# Mutating a minibinder against a TonB C-terminal domain-containing protein

The target was a TonB C-terminal domain-containing protein from unclassified Bacteroidota.

Target sequence: MKNLYLIFLCLISLNGFSQINQEIKTEQVAHYPEGDDAFFMYLTKTLNYSPEAKLDKIRGKLMFSFDVDADSTISNIVFMNNIGYGVEDSLKNLLTPLKFAPKIMNGKKFKSNTMFTFPVFAH

Starting binder sequence: SSEEEYDALLEQLFAVRGLDSIAGAEQERERQRGSPEYEALSARIAELDRRMFELFDEAQAVYDQ

Folding the sequences together gives this model.
């Protein structure tokens, strides 16, 4: 998965060979329109930590997933682990109003699930 | 400026996350439990975690200035 970018570039450079037998099956995966770095920058700068989290200098990684609907809305937010200190609820509140570009296959939008590992550090 | 330095450190932190099959690597590690690949994946995850925590400390130091 982490080398998908390189695989995609290789496929582009082989256009003449691939065009004969290739069918475009997935045109895009669900993503934040400005990219993952912008998504994480927004979360990092907007997430409010409780006074207790700041005092205890909580640090870690929070794994979560959600569905991106064909209409770009987010639902079914699931946390795979627990940092505590109210971080999960705060992150859920930040995620709920966001819009993500949906999965597209053969020119059609689909609901899909996406997963992130977000670096949490209270400061 | 301190703000630009902080943002640059955050970008490095997200690049650790941008190796961001971390969630996928942890899931794959669990699928590999009991095999030689388990140790290699565990070591890679630990190295990514170590770098992430180093960047936390650097970003905090810049923020406190």
């Amino acid at each position: 998965m982490k080398n998908l970018y390189l695989i995609f570039l290789c496929l582009i450079s082989l256009n003449g060979f691939s065009q004969i037998n290739q069918e475009i099956k997935t045109e895009q995966v669900a993503h934040y329109p400005e990219g993952d770095d912008a998504f994480f920058m927004y979360l990092t700068k907007t997430l409010n930590y409780s006074p207790e989290a700041k005092l205890d200098k909580i640090r870690g990684k929070l794994m979560f997933s959600f569905d991106v609907d064909a209409d770009s809305t987010i639902s079914n937010i699931v946390f795979m682990n627990n940092i505590g200190y109210g971080v999960e609820d705060s992150l859920k509140n930040l995620l709920t109003p966001l819009k993500f570009a949906p999965k597209i296959m053969n020119g059609k939008k689909f609901k899909s699930n996406t997963m992130f590992t977000f670096p949490v550090f209270a400061h | 400026s301190s703000e630009e330095e902080y943002d640059a450190l955050l970008e490095q932190l997200f690049a650790v996350r941008g190796l961001d099959s971390i969630a996928g690597a942890e899931q794959e590690r669990e699928r590999q439990r009991g095999s030689p690949e388990y140790e290699a994946l565990s070591a890679r995850i630990a190295e990514l975690d170590r770098r992430m925590f180093e960047l936390f400390d650097e970003a905090q130091a810049v923020y406190d200035q």

All structures and binding effects here came from computation, not measurement.

## L10Q and R17H

The first mutant, L10Q with R17H, came out behind the starting sequence in the prediction. Both mutations lay in the binder's first helix. Neither design could be placed reliably on the target, so contacts offered no explanation.

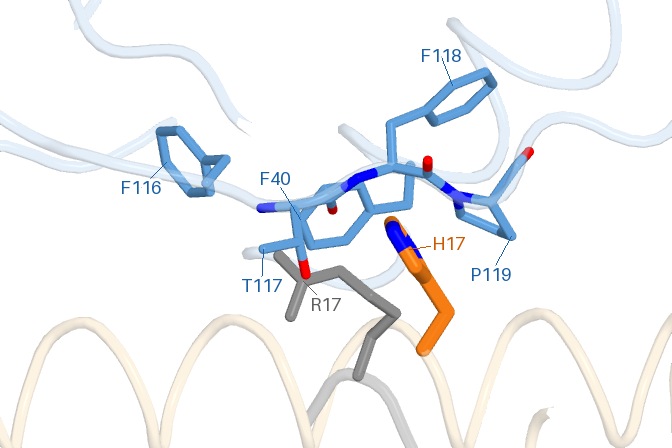
R17H is shown near target F40, T117 and P119, with the old side chain gray, the new one orange and target residues blue. In every panel, a dashed line is a polar contact in that particular model; the text counts only contacts that most of the models share.

## F56E and A59R

In the second helix, F56E with A59R gave a predicted loss. Two nonpolar side chains became charged, but without a dependable complex, the cause stayed unclear.

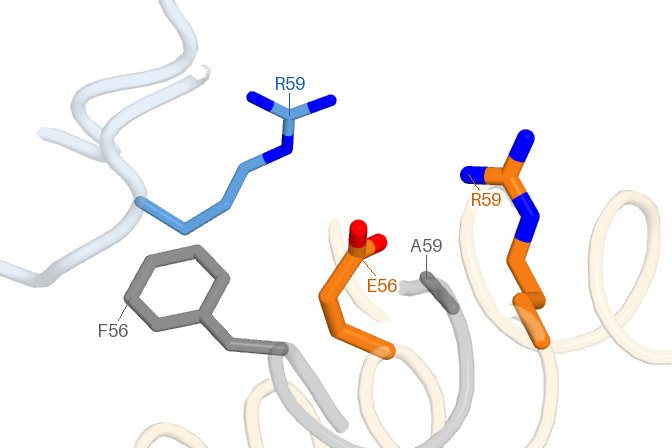
F56E and A59R are shown with target R59, the old binder overlaid on the new pose.

## F14R

With F14R, predicted binding was weaker. The mutation replaced an aromatic ring in the first helix with a flexible, positive side chain. That hinted at a use for the ring, although the binder's placement remained uncertain.

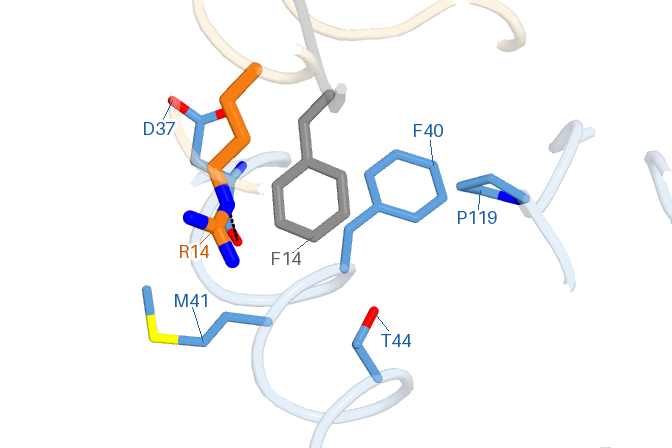
F14R is shown near target D37, F40, M41 and P119.

## E11R, F56Y and D57T

Combining E11R, F56Y and D57T left predicted binding about the same. This mutant, altered in both helices, also lacked a trustworthy position on the target. The starting design remained the parent sequence.

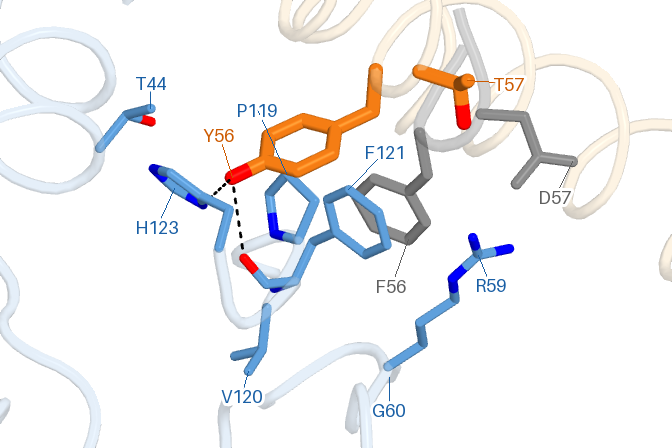
F56Y and D57T are shown near target R59, P119 and F121.

## E11L

E11L produced a predicted gain and was carried forward. The binder now had a defined placement, with L11 in its first helix resting against target D37 and M41. Leucine plausibly suited the nonpolar methionine, and it also removed a negative charge near the aspartate.

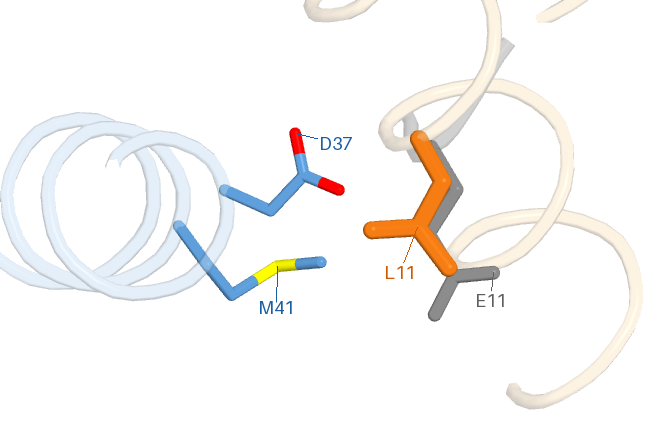
E11L is shown beside target D37 and M41.

## F14M

F14M was predicted to diminish binding. In the parent sequence, binder F14 lay against target F40, M41 and P119; with methionine, the placement became uncertain again. Since arginine had also fallen behind, this patch seemed to prefer a broad, rigid ring to a flexible chain, even a nonpolar one.

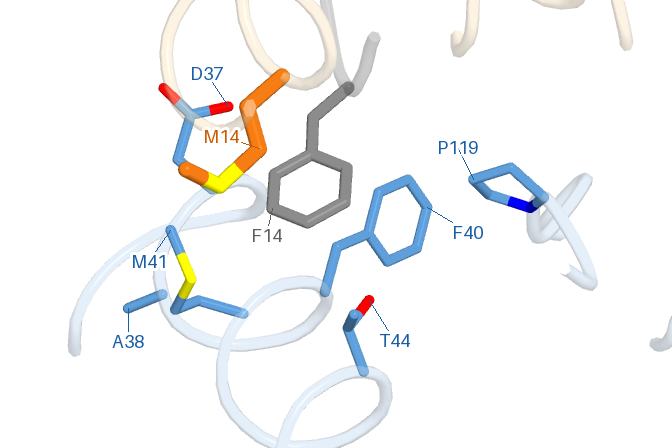
F14M is overlaid on the earlier pose near target F40, M41 and P119.

## S21Q and Y63L

The mutant carrying S21Q and Y63L came out far ahead in the prediction and became the parent sequence. In the first helix, S21 had no lasting partner, whereas Q21 grazed target M115. In the second, L63 kept the tyrosine's contact with target H123 and added target F121.

Elsewhere, binder Q60 gained a hydrogen bond to target R59, binder Y6 lost one to target H123, and binder I22 and E26 let go of target K61. Leucine may have fitted the aromatic surface better, but neither mutation was tested alone.

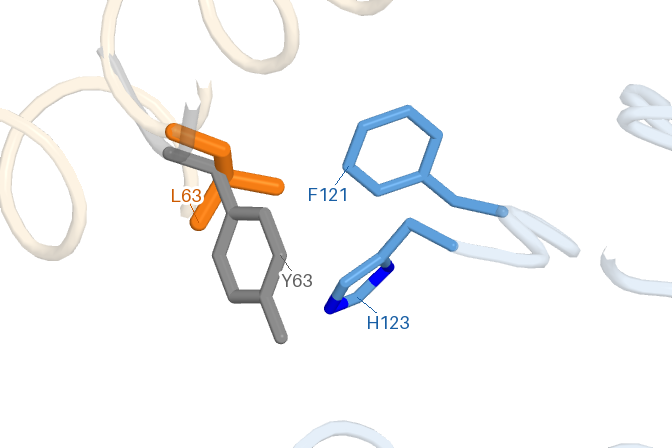
Y63L is shown beside target F121 and H123.

## A59L

A59L brought a large predicted gain and was kept. Both alanine and leucine touched target F121 from the second helix, so the partner was unchanged. The larger side chain probably covered more of that ring, filling space that a methyl group had left open.

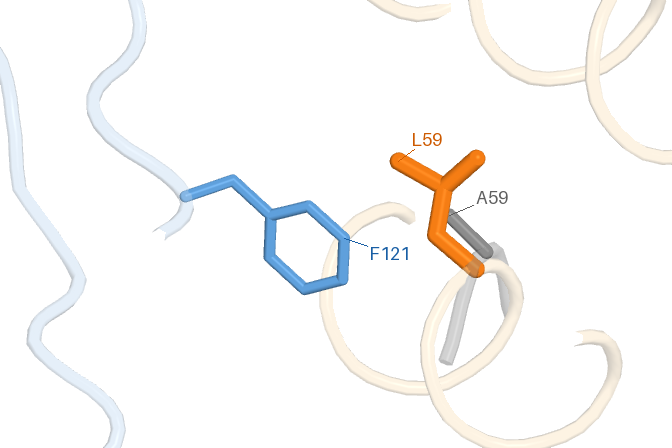
A59L is shown beside target F121.

## Y6D

With Y6D, predicted binding was far weaker. In the current parent sequence, Y6, early in the first helix, leaned on target F121 and again hydrogen-bonded to target H123. The mutant had no reliable placement. Putting a short, charged side chain beside a nonpolar ring was a likely cost.

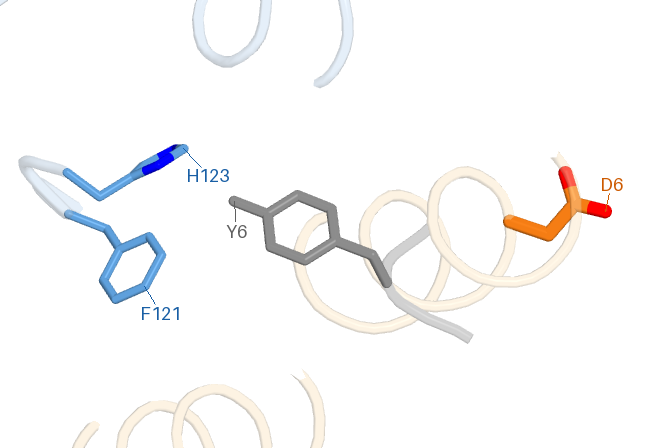
Y6D is overlaid on the earlier pose beside target F121 and H123.

## D7Y

D7Y came out behind in the prediction. This first-helix mutation traded a salt bridge with target K45 for contact with target M41. Binder E26 gained contacts with target K61 and M63, but binder L11, R17 and D20 lost their packing against target M41, F40 and K61, respectively. The ring apparently displaced L11 without repaying the lost charge pair.

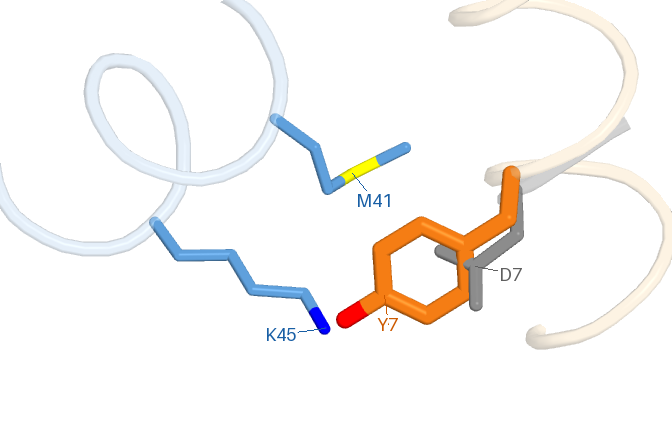
D7Y is shown beside target M41 and K45.

## E30D

E30D made essentially no difference to predicted binding and was not kept. Neither acid held a persistent target contact from this first-helix position, so shortening the side chain presumably left the interface alone.

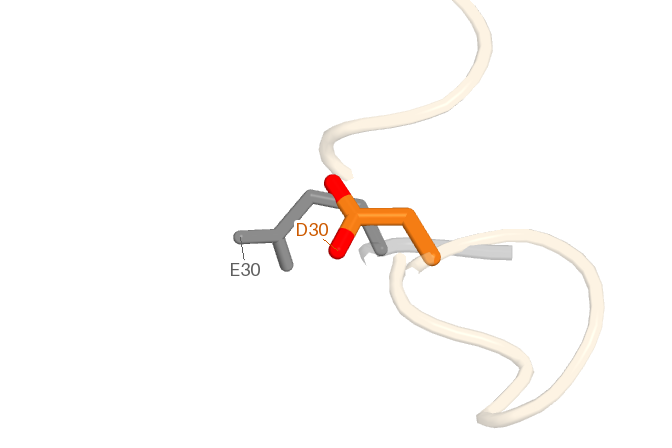
E30D is shown with no target residue close enough to draw.

## Q21Y and F56W

Together, Q21Y and F56W caused a large predicted loss. Binder Q21 had by now formed hydrogen bonds to the backbone of target M115 and T117 and lay against target F116. Tyrosine exchanged these for contact with target K61. Binder W56 kept target R59, P119 and F121 as neighbors but swapped V120 for G60.

Binder D57 gained a salt bridge to target R59, while binder D20 and F53 parted from target K61 and R59, respectively. Losing glutamine's bonds to the strand was a plausible cause, though the bulkier tryptophan could have contributed.

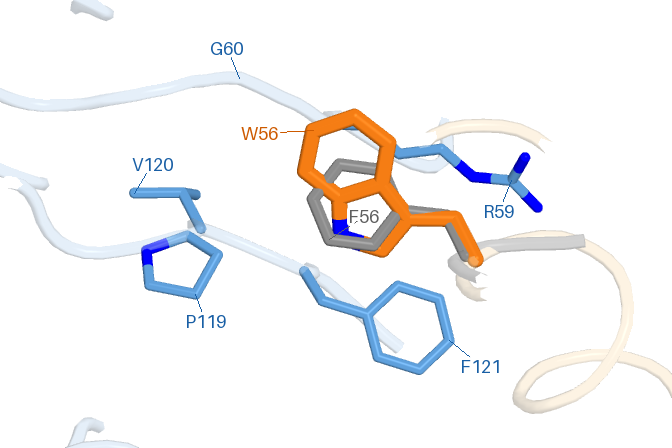
F56W is shown among target R59, G60, P119, V120 and F121.

## R17K, F53L and L59F

The combination of R17K, F53L and L59F was predicted to diminish binding sharply. Binder R17 had touched target F40, T117 and P119, while binder F53 had met target R59 and binder L59 had met target F121. None of the replacements maintained a contact. The binder shifted, and its Y6 and Q21 lost contacts too. Each mutation looked conservative, but together they seemingly spoiled the fit.

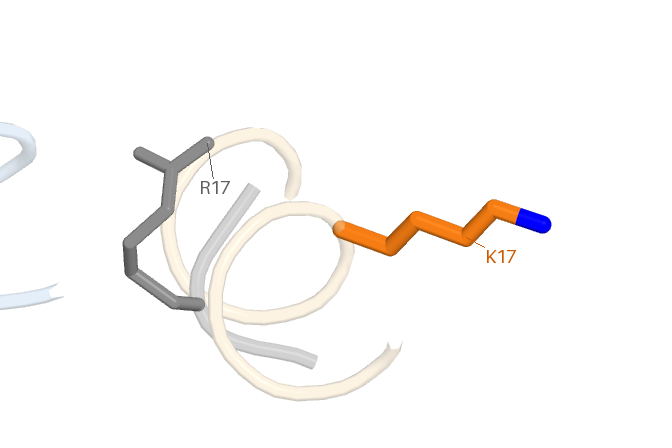
R17K is shown with the old binder overlaid on the new pose and no target residue near enough to draw.

## L13I and L59H

L13I with L59H fell far behind in the prediction. The leucines, one in each helix, had rested on target P119 and F121, respectively, and the mutant could not be placed with confidence. Either isoleucine's branching near the backbone or histidine's polarity might have been responsible.

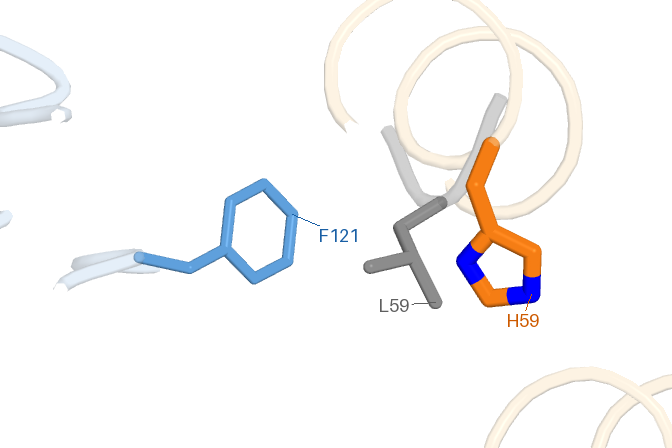
L59H is overlaid on the earlier pose beside target F121.

## R17V, A25Q and S35G

R17V, A25Q and S35G were together predicted to boost binding, and all three entered the parent sequence. Binder V17 retained contact with target T117 and P119 but not F40. Farther along the first helix, Q25 brushed target M115, where alanine had made no regular contact. Binder position 35, in the loop, stayed unengaged.

Binder Q21 also gained a further hydrogen bond to target T117. Compact valine may have let the helix settle against the strand, but the gain belonged to the whole set.

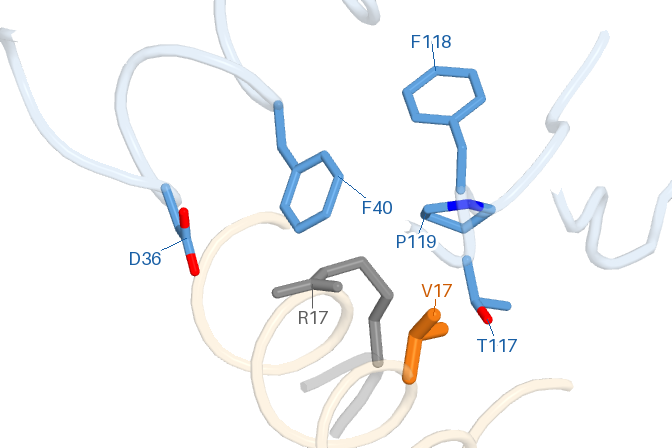
R17V is shown near target F40, T117 and P119.

## Y6L and D49N

The Y6L and D49N mutant came out level in the prediction, so the parent sequence stood. Binder L6 lost the tyrosine's contact with target F121, while binder D7 picked up target M41. In the second helix, N49 replaced a salt bridge to target K61 with a hydrogen bond. Tyrosine thus looked dispensable here, suggesting that the Y6D loss owed much to the aspartate itself.

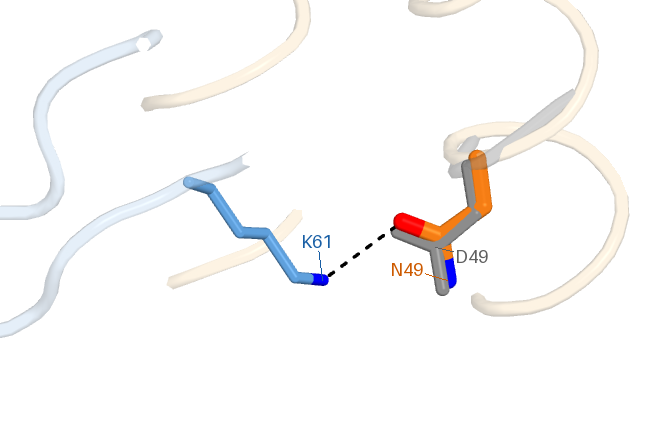
D49N is shown beside target K61.

## D20E and F53M

Predicted binding held roughly steady with D20E and F53M, and neither was adopted. Binder E20, in the first helix, preserved both the packing and the salt bridge with target K61. Binder M53 gave up the ring's contact with target R59, which therefore appeared to matter little.

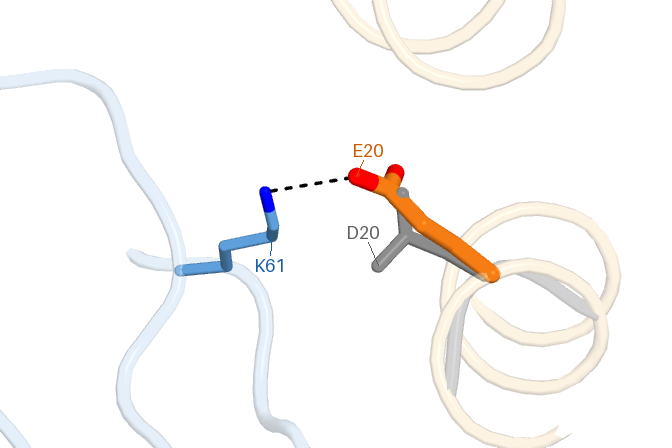
D20E is shown beside target K61.

## F14K

F14K led to a predicted loss. Lysine still touched target F40, reached target D36 and formed a salt bridge with target D37, but it left M41 and P119. Binder L13 and Q60 gained contact with target F40 and F121, respectively, while binder L10 lost target T44. The new charge pair apparently could not replace the ring, consistent with F14R and F14M.

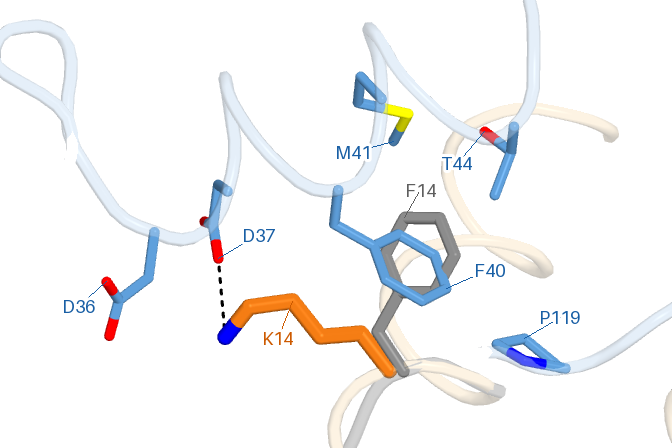
F14K is shown among target D36, D37, F40, M41 and P119.

## The final design and what the predictions favored

The best design carried E11L, R17V, S21Q, A25Q, S35G, A59L and Y63L. Its predicted binding was far stronger than the starting design's, and its interface was modelled with confidence.

Final sequence: SSEEEYDALLLQLFAVVGLDQIAGQEQERERQRGGPEYEALSARIAELDRRMFELFDELQAVLDQ

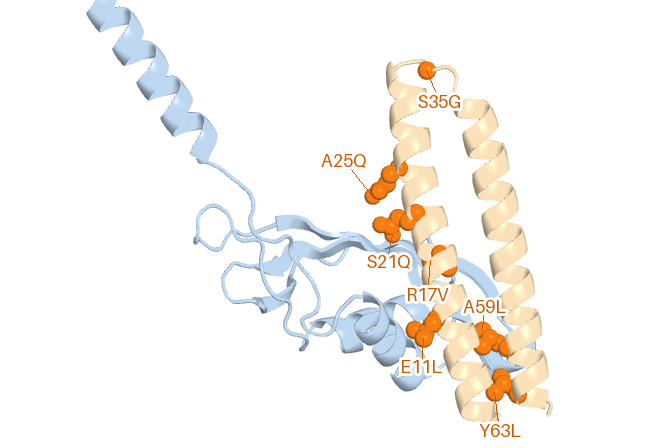
The whole final complex is shown with the target pale blue, the binder pale orange and side chains that differ from the start as orange spheres.

The predictions favored a nonpolar face spanning both binder helices. In the first, L10, L11 and F14 covered the target's helical patch around F40 and M41, while L13 and V17 met target P119. Leucine was preferred to glutamate at binder position 11, and phenylalanine to every alternative tried at 14. In the second helix, F56 spanned target R59, G60 and P119 through F121, and leucines at 59 and 63 joined binder Y6 around target F121. A59L gave the clearest single lesson: enlarging an existing nonpolar contact could bring a large predicted gain.

Around that face, the favored design matched polar partners. Binder Q21 hydrogen-bonded to the target's strand backbone, binder D7 paired with target K45, binder D20 and D49 paired with target K61, and binder Q60 bonded to target R59. Glutamate at 20 and asparagine at 49 were tolerated in combinations.

The predictions argued against aspartate at binder position 6, tyrosine at 7 and giving up the ring at 14, even for a salt bridge. Less certainly, because the mutations came in groups, they disfavored tyrosine at 21, glutamate or tryptophan at 56, and charged or aromatic side chains at 59.